# Substitutions in a minibinder against a GON domain-containing protein

The target was a GON domain-containing protein from candidate division MSBL1.

Target sequence: MIMPEVDNLAPCGIYCPGCIVYKASDNEKLAEKLAENMGVDSDDVHCDGCRAEEGKIDFLSMESKCETYKCVEEKGLEFCSKCEDFPCSRLYTFRNSPQPHNSKMMNLTLMDKKGLDWLMDNIEELTELYYFGDKPHGGDKLEL

Starting binder sequence: GGFFPSDEDQLDYYLSEFPTTIRIAKLMKDSGKLEEFFDYLIDQARYNFSDLDEEIYERALRELEEFIEYLRRNL

Predicted complex (target, then binder):
């Protein structure tokens, strides 16, 4: 049984096991589909989570670390919600996010309200709701 | 260019997230940060839409202003 682990919750609030790229690490058909869409080799499609990758995922051809990851690393914060400037522009959901849902803000605010232990106990159910809940979001139009 | 095939698709997606945004707004209100959250939403929309088609940009801001007023009246 795979238990949700705090290391799988990115500093920006993304739950990495809910990410299609993370899921593709263990799913050859999904990796092939993503690789075709991205123009990369399917053997290269891999992500162990934002914290494990230290904010830089090789097959995405990133020139530098994710700016959000870099910011929390420089400030010595575990999560963006612990920053005095929260909420800030680095948490924008749409343009520069591989997760086009409000899940970052939801997870960060739920953690602050109910605690990290509560969030991790509920994170799998919440992630299902973000992606597939009663109010379908436009994410399905993005062909992932 | 970017993540969406057209500016209209980006606007449609943005508007589709408003129901989830209500839940976040309630949590931010409980934390005493509701007006900061509204400022965040406005800045996010400006960042995401200001270099797109001007009509789409103006519509995104108008829809957001109406949504924020709705939240002020109902939260």
């Amino acid at each position: 049984m795979i238990m949700p682990e705090v290391d799988n919750l990115a500093p920006c609030g993304i739950y990495c096991p809910g990410c299609i790229v993370y899921k593709a690490s263990d799913n050859e058909k999904l990796a092939e589909k993503l690789a075709e869409n991205m123009g990369v080799d399917s053997d290269d499609v891999h992500c162990d989570g934002c914290r494990a990758e230290e904010g830089k995922i090789d097959f995405l051809s990133m020139e530098s670390k994710c700016e959000t990851y870099k910011c929390v690393e420089e400030k010595g914060l575990e999560f963006c919600s612990k920053c005095e400037d929260f909420p800030c522009s680095r948490l924008y959901t749409f343009r520069n996010s591989p997760q086009p849902h409000n899940s970052k803000m939801m997870n960060l605010t739920l953690m602050d309200k109910k605690g990290l232990d509560w969030l991790m106990d509920n994170i799998e159910e919440l992630t299902e709701l973000y992606y597939f809940g009663d109010k379908p979001h436009g994410g399905d139009k993005l062909e992932l | 260019g970017g993540f969406f095939p057209s500016d209209e698709d980006q606007l449609d997606y943005y508007l589709s997230e408003f129901p989830t945004t209500i839940r976040i707004a309630k949590l931010m209100k409980d934390s005493g940060k509701l007006e900061e959250f509204f400022d965040y939403l406005i800045d996010q929309a400006r960042y995401n839409f200001s270099d797109l088609d001007e009509e789409i940009y103006e519509r995104a801001l108008r829809e957001l202003e109406e949504f924020i007023e709705y939240l002020r009246r109902n939260l």

All structures and effects on binding described here were computed, and none was measured.

1. Binder Ser31 to Leu and Gln44 to Asp were tried on the starting design, the initial reference. Ser31 had no stable partner, while Gln44 touched target Tyr92 and Phe94. The pair was favored by the calculation and became the reference. Leu31 reached target Asp112, and Asp44 kept Tyr92 while hydrogen-bonding to the backbone and side chain of target Thr93. Either the added packing or a well-placed carboxylate could explain the gain.

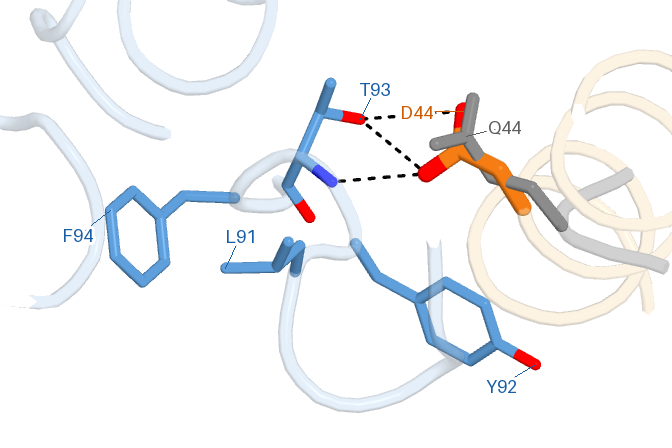
Gln44 to Asp beside target Tyr92, Thr93 and Phe94, with the old side chain gray, the new one orange and target residues blue. Throughout, dashed lines are the polar contacts of just the one model drawn; the description keeps to bonds found in a majority of the models.

2. This step combined Leu27 to Asp, Asn48 to Trp and Asp51 to Tyr. Leu27 lay against target Thr109, Leu110, Lys113 and Leu144, Asn48 hydrogen-bonded to target Thr93, and Asp51 paired with target Arg95. The variant scored far below the reference and could not be placed reliably. Burying a charge and losing a salt bridge were plausible costs.

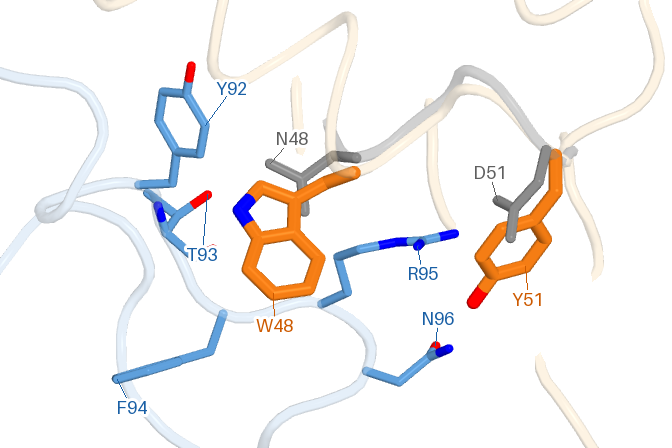
Asn48 to Trp and Asp51 to Tyr, overlaid on the earlier pose near target Thr93 and Arg95.

3. Phe3 to Tyr altered a loop residue touching target Ser97 and Pro98, and Asn48 to Gln lengthened the partner of target Thr93. Predicted binding was essentially unchanged, and neither was kept. Tyr3 retained Pro98 and added a backbone hydrogen bond to target Asn96, while Gln48 still bonded to Thr93, so the essential chemistry apparently survived.

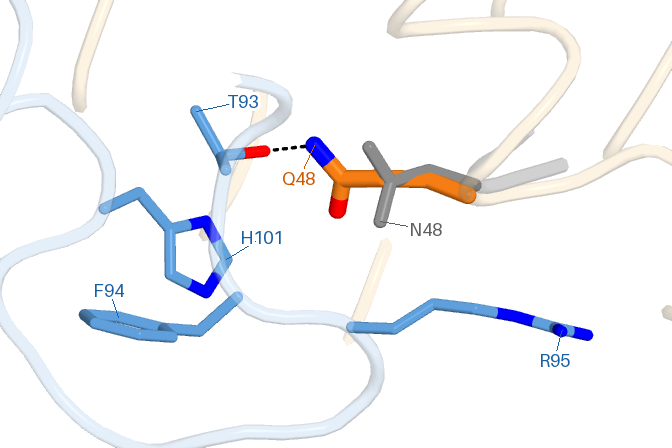
Asn48 to Gln near target Thr93 and Arg95.

4. Ile24 to Val came with Leu31 to Tyr. Ile24 sat among target Asn102, Met105 and Met106, and Leu31 met target Asp112. The design underperformed greatly in silico. Val24 reached only Met105 and Tyr31 merely grazed the surface, suggesting looser packing along the first helix.

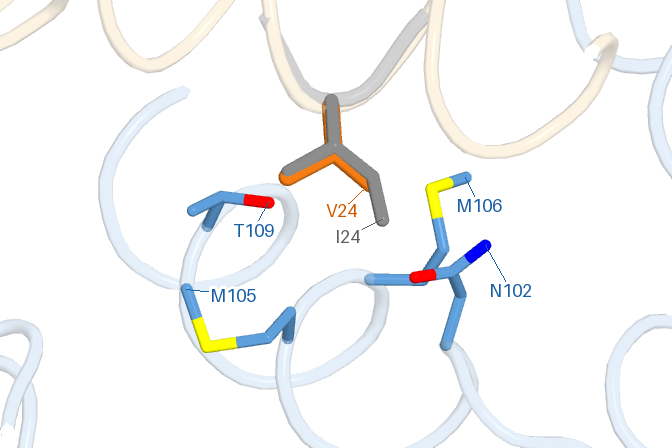
Ile24 to Val with target Asn102, Met105 and Met106.

5. Next were Thr21 to Leu, Lys33 to Met and Asp44 to Ile. Thr21 skimmed target Asn102, Lys33 hydrogen-bonded to the backbone of target Phe86, and Asp44 to target Thr93. The calculation strongly disfavored the set and gave no dependable complex. Nonpolar side chains cannot supply those bonds, which may have contributed.

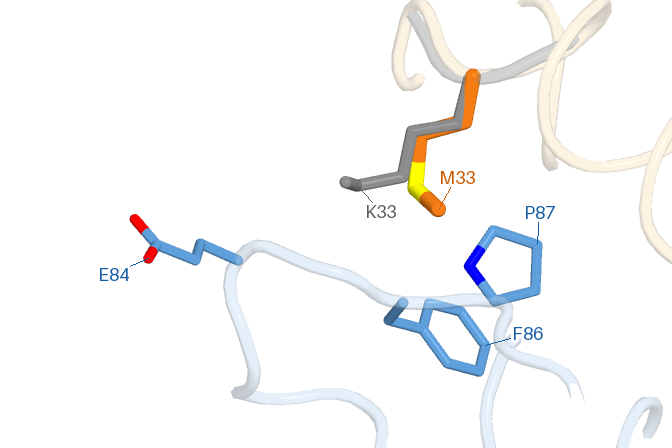
Lys33 to Met, overlaid on the earlier pose near target Glu84, Phe86 and Pro87.

6. Glu17 to Gln, Thr21 to Lys and Arg23 to Asn all fell on the first helix. Glu17 hydrogen-bonded to target Asn102 and touched target His101 and His137, Thr21 brushed Asn102, and Arg23 met target Asp140. The variant was predicted to bind much more weakly. Its position was uncertain, so a disturbed polar network remained only a guess.

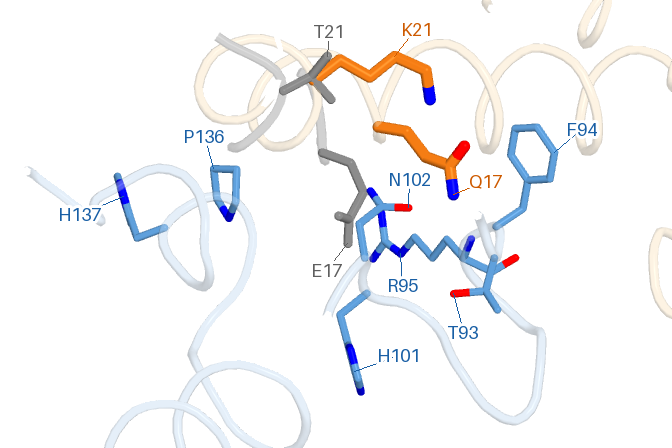
Glu17 to Gln and Thr21 to Lys near target His101, Asn102 and His137.

7. Leu27 to Phe and Asn48 to Gly replaced partners of target Leu110 and Thr93, respectively, while Leu52 to Tyr changed a loop residue without lasting contacts. Together they scored far below the reference, and no trustworthy arrangement emerged. The ring may have crowded its site, or glycine may have loosened the second helix.

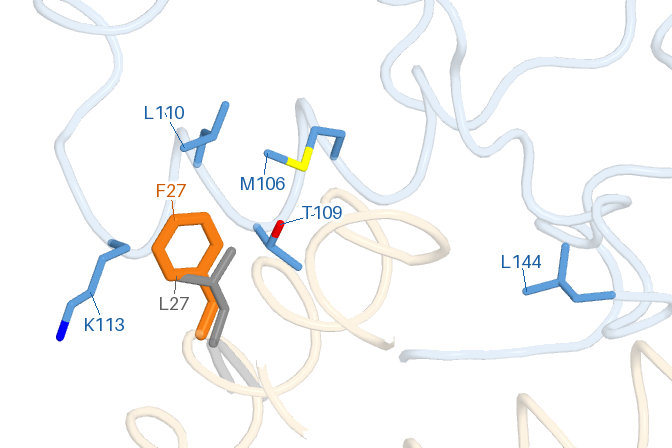
Leu27 to Phe among target Thr109, Leu110, Lys113 and Leu144.

8. Phe3 to Tyr returned alongside Glu36 to Arg. Phe3 rested on target Ser97 and Pro98, and Glu36, in the second helix, on target Pro87. This design outperformed the reference in silico and replaced it. Tyr3 added a bond between its backbone and that of target Asn96. Arg36 hydrogen-bonded to the backbone of target Glu84 and stretched along Asp85, Phe86 and Pro87. A positive charge probably suited this acidic loop, although arginine was not tested alone.

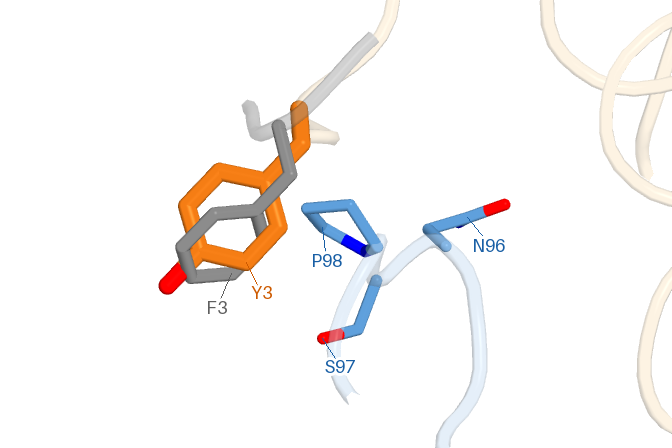
Phe3 to Tyr beside target Asn96, Ser97 and Pro98.

9. Asn48 to Gln and Asp51 to Ala changed the residues bonded to target Thr93 and Arg95. The variant scored about level with the reference and was set aside. Both the hydrogen bond and the salt bridge disappeared, implying that they contributed little.

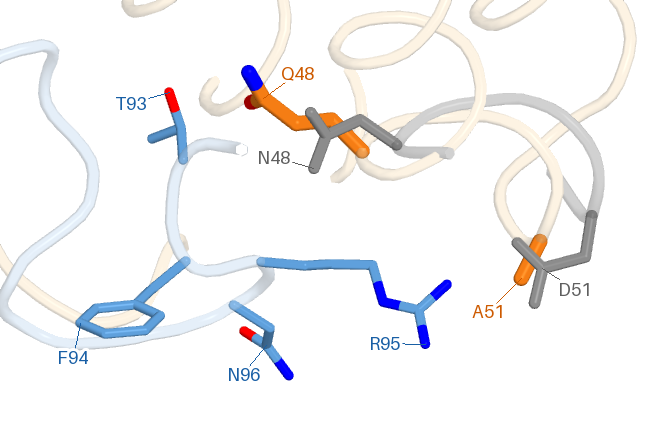
Asn48 to Gln and Asp51 to Ala near target Thr93 and Arg95.

10. Ile24 to Val was paired with Arg36 to Val. Ile24 contacted target Asn102, Met105 and Met106, and Arg36 spanned target Glu84 through Pro87. The substitutions were expected to reduce affinity. Val24 kept only Met106 and Val36 only Pro87, so shorter reach at either position was a likely cause.

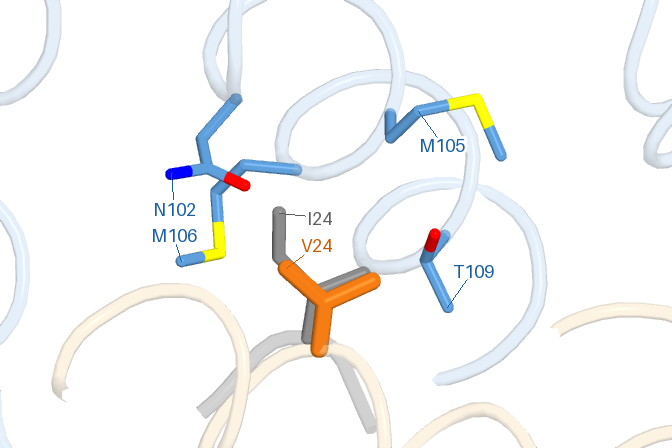
Ile24 to Val facing target Asn102, Met105, Met106 and Thr109.

11. Phe4 to Gln and Gln10 to Leu involved neighbors of target Asn96, which Phe4 touched and Gln10 only grazed. The calculation showed no clear preference, and the reference stayed. Gln4 lost contact while Leu10 found target Arg95, perhaps an even trade.

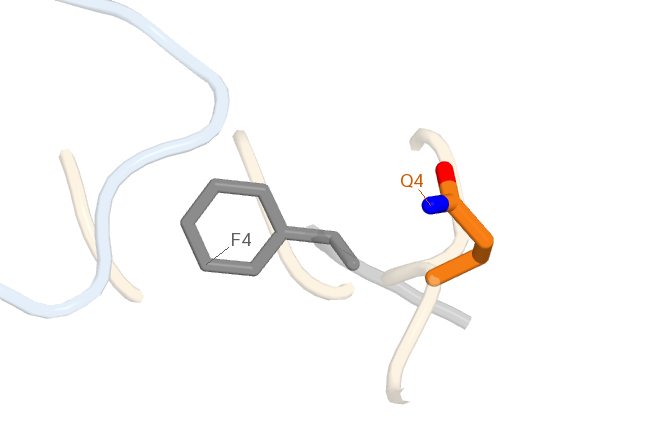
Phe4 to Gln, with the old binder overlaid on the new pose.

12. Tyr13 to Glu, Leu31 to Met and Asp51 to Glu followed. Tyr13 hydrogen-bonded to target Pro98, Gln99 and His101, Leu31 touched target Asp112, and Asp51 paired with target Arg95. Much weaker binding was predicted. Neither glutamate held a contact, and Met31 made only glancing ones. Since the salt bridge seemed dispensable in step 9, positions 13 and 31 were the likelier causes.

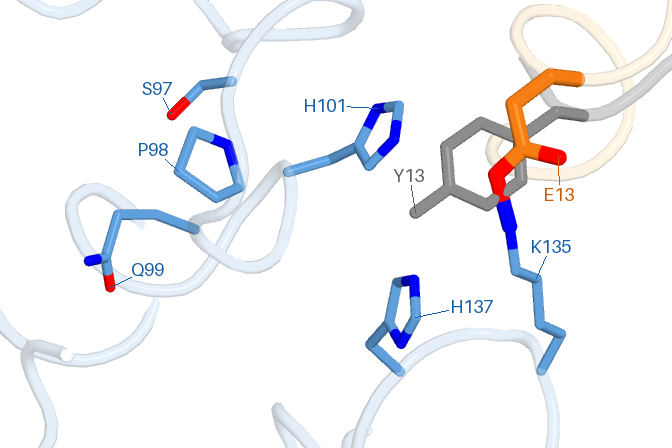
Tyr13 to Glu near target Pro98, Gln99 and His101.

13. Phe37 to His and Asn48 to Glu altered second-helix residues that met target Pro87 and Thr93, respectively. The pair was heavily disfavored by the calculation. His37 hydrogen-bonded to target Tyr92 and Glu48 formed a salt bridge with target Arg95, but binder Leu31, Lys33 and Arg36 lost interactions. The new polar bonds apparently could not compensate.

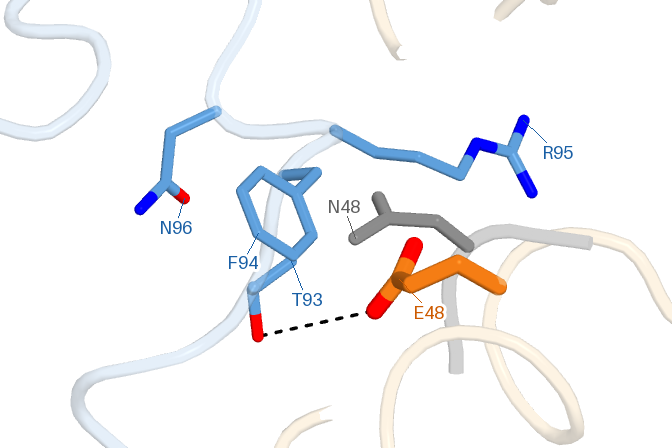
Asn48 to Glu beside target Thr93 and Arg95.

14. This step made Arg23 to Ala, Asp30 to Ala and Leu31 to Phe. Arg23 bonded to the target backbone at Gly139, Asp140 and Leu142, Asp30 paired with target Lys113, and Leu31 met target Asp112. The result scored far below the reference. Ala23 touched target Met106 and Gly139, and Phe31 reached Asp112 and Lys113, probably too little to replace the lost hydrogen bonds and salt bridge.

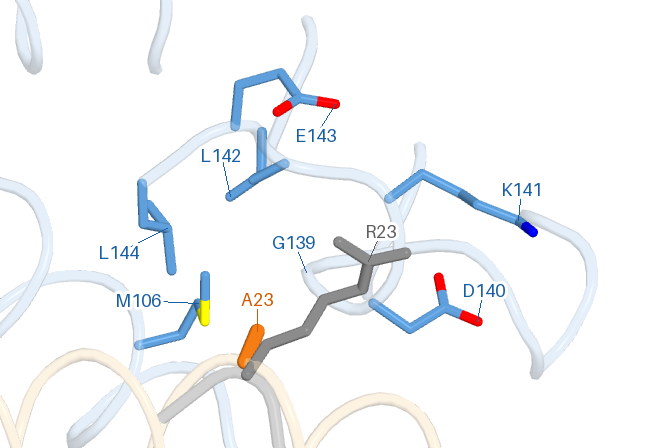
Arg23 to Ala with target Met106, Gly139, Asp140 and Leu142.

15. Gly2 to Ser accompanied Ile24 to Tyr. Gly2 brushed target Asn96, and Ile24 nestled against target Asn102, Met105 and Met106. A large reduction in affinity was expected. Ser2 had no stable partner, while Tyr24 bonded to the Asn102 backbone and kept Met106 but lost Met105. With the valine results, this suggested a site sized for isoleucine.

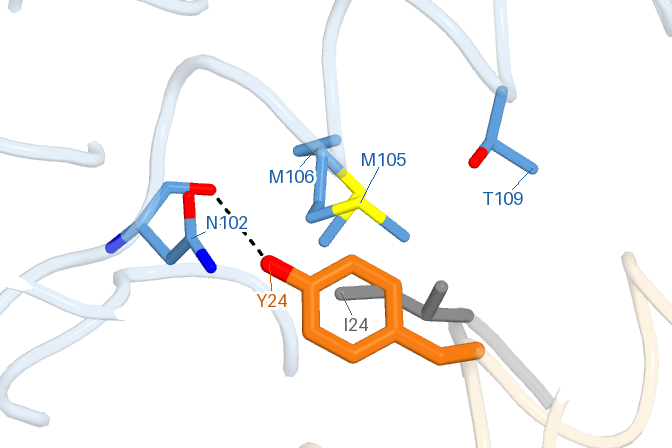
Ile24 to Tyr among target Asn102, Met105 and Met106.

16. Asp12 to Glu, Leu15 to Ile and Asp43 to Asn came together. Of the old residues, only Asp43 lightly touched the target, at Ser89 and Tyr92. The design was predicted to bind more tightly and became the reference. Asn43 settled against Tyr92, binder Tyr3 gained target Pro100, and binder Phe4 and Gln10 gained target Phe94. A neutral amide may suit the Tyr92 ring better, though Glu12 and Ile15, still without contacts, could have acted indirectly.

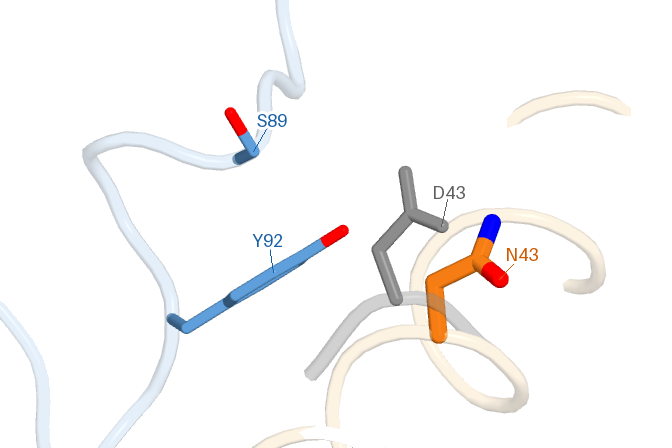
Asp43 to Asn beside target Ser89 and Tyr92.

17. Phe4 to Met and Arg23 to Phe were tried next. In this reference, Phe4 lay on target Phe94 and Pro100, and Arg23 on target Met106. The variant underperformed in silico. Phe23 added target Leu110, Leu142 and Leu144, but the binder shifted, Met4 disengaged and binder Ile24 lost target Met105. Those losses seemingly outweighed the new hydrophobic contacts.

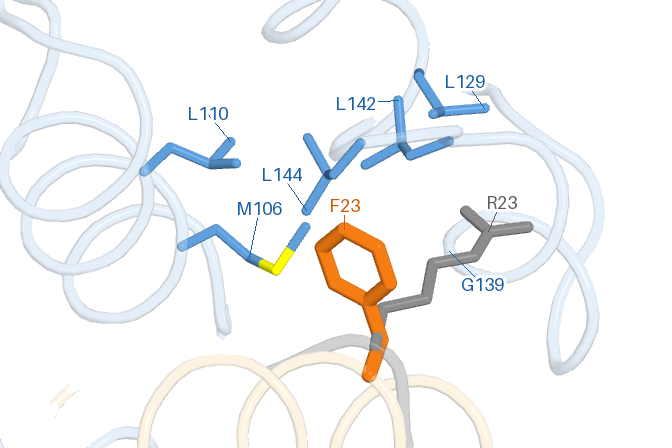
Arg23 to Phe near target Met106, Leu110, Leu142 and Leu144.

18. Gly2 to Ser changed a residue with no lasting contact, and Asp30 to Glu lengthened one that both rested on target Lys113 and paired with its charge. The pair scored below the reference. Ser2 grazed target Asn96, and Glu30 kept the salt bridge without the packing. The binder moved, drawing its Phe4 off target Phe94 and Pro100, which may explain the decline.

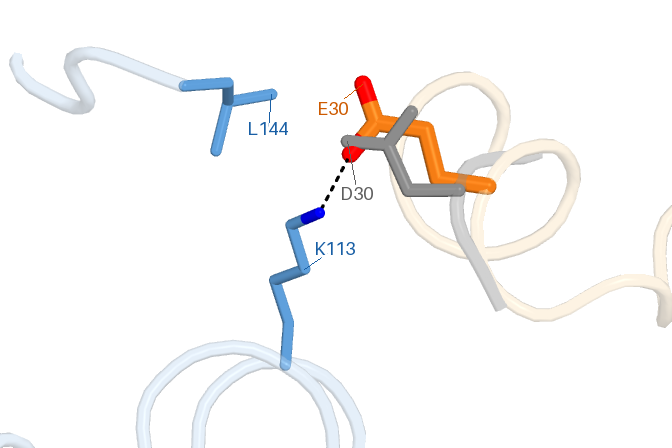
Asp30 to Glu with target Lys113 and Leu144.

19. Tyr3 to Phe was combined with Pro19 to Lys. Tyr3 lay against target Gln99 and Pro100, and Pro19 skimmed target Pro136. The calculation strongly disfavored the change. Lys19 remained marginal, the binder shifted, and its Phe3, Phe4 and Gln10 lost contacts. Either the missing hydroxyl or altered helix geometry could have been responsible.

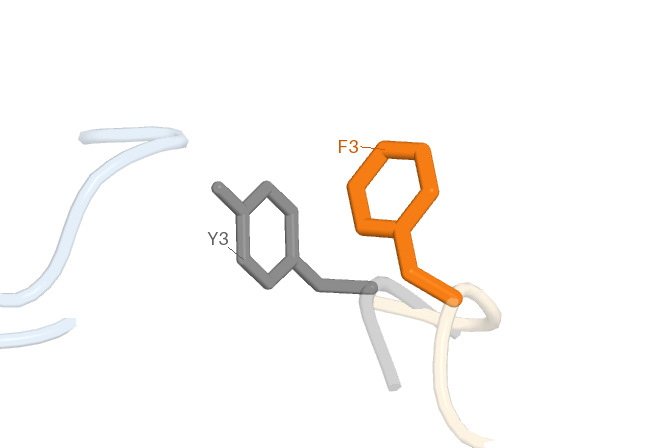
Tyr3 to Phe, with the old binder overlaid on the new pose.

The best design came from step 16 and was predicted to bind far more tightly than the start, with a confidently modelled interface. It carried Phe3 to Tyr, Asp12 to Glu, Leu15 to Ile, Ser31 to Leu, Glu36 to Arg, Asp43 to Asn and Gln44 to Asp.

Final binder sequence: GGYFPSDEDQLEYYISEFPTTIRIAKLMKDLGKLERFFDYLINDARYNFSDLDEEIYERALRELEEFIEYLRRNL

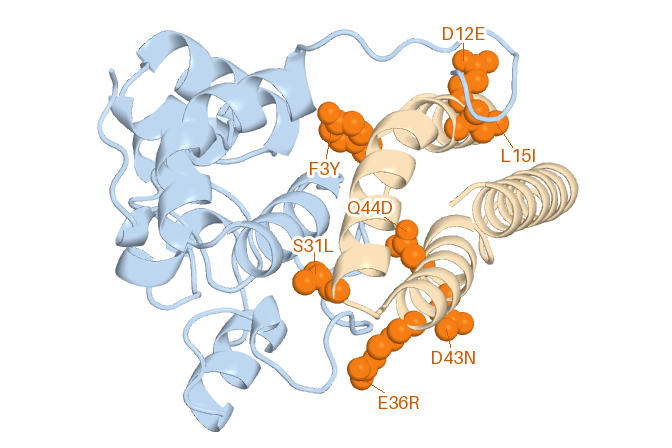
The final complex, with the target pale blue, the binder pale orange and side chains that differ from the start as orange spheres.

The predictions favored aliphatic side chains against the target helix running from Met105 to Lys113: binder Ile24, Leu27, the unvaried Met28 and Leu31, with Asp30 supplying a salt bridge. Along the target loop from Glu84 to Thr93, they favored a long cation at binder position 36, a neutral amide at 43 and a short carboxylate at 44. Binder Phe37 and the unvaried Tyr40 and Tyr47 added aromatic packing, while binder Tyr3, Phe4 and Tyr13 gathered around target Pro100 and binder Glu17 paired with target Lys135.

Binder positions 48 and 51 tolerated glutamine and alanine, respectively. The predictions argued against resizing binder Ile24 or Leu31, putting charge or a ring at 27, replacing Tyr13 or Phe37 with more polar residues, and removing the carboxylates at 30 or 44. Because every step combined substitutions, each of these preferences remained an inference.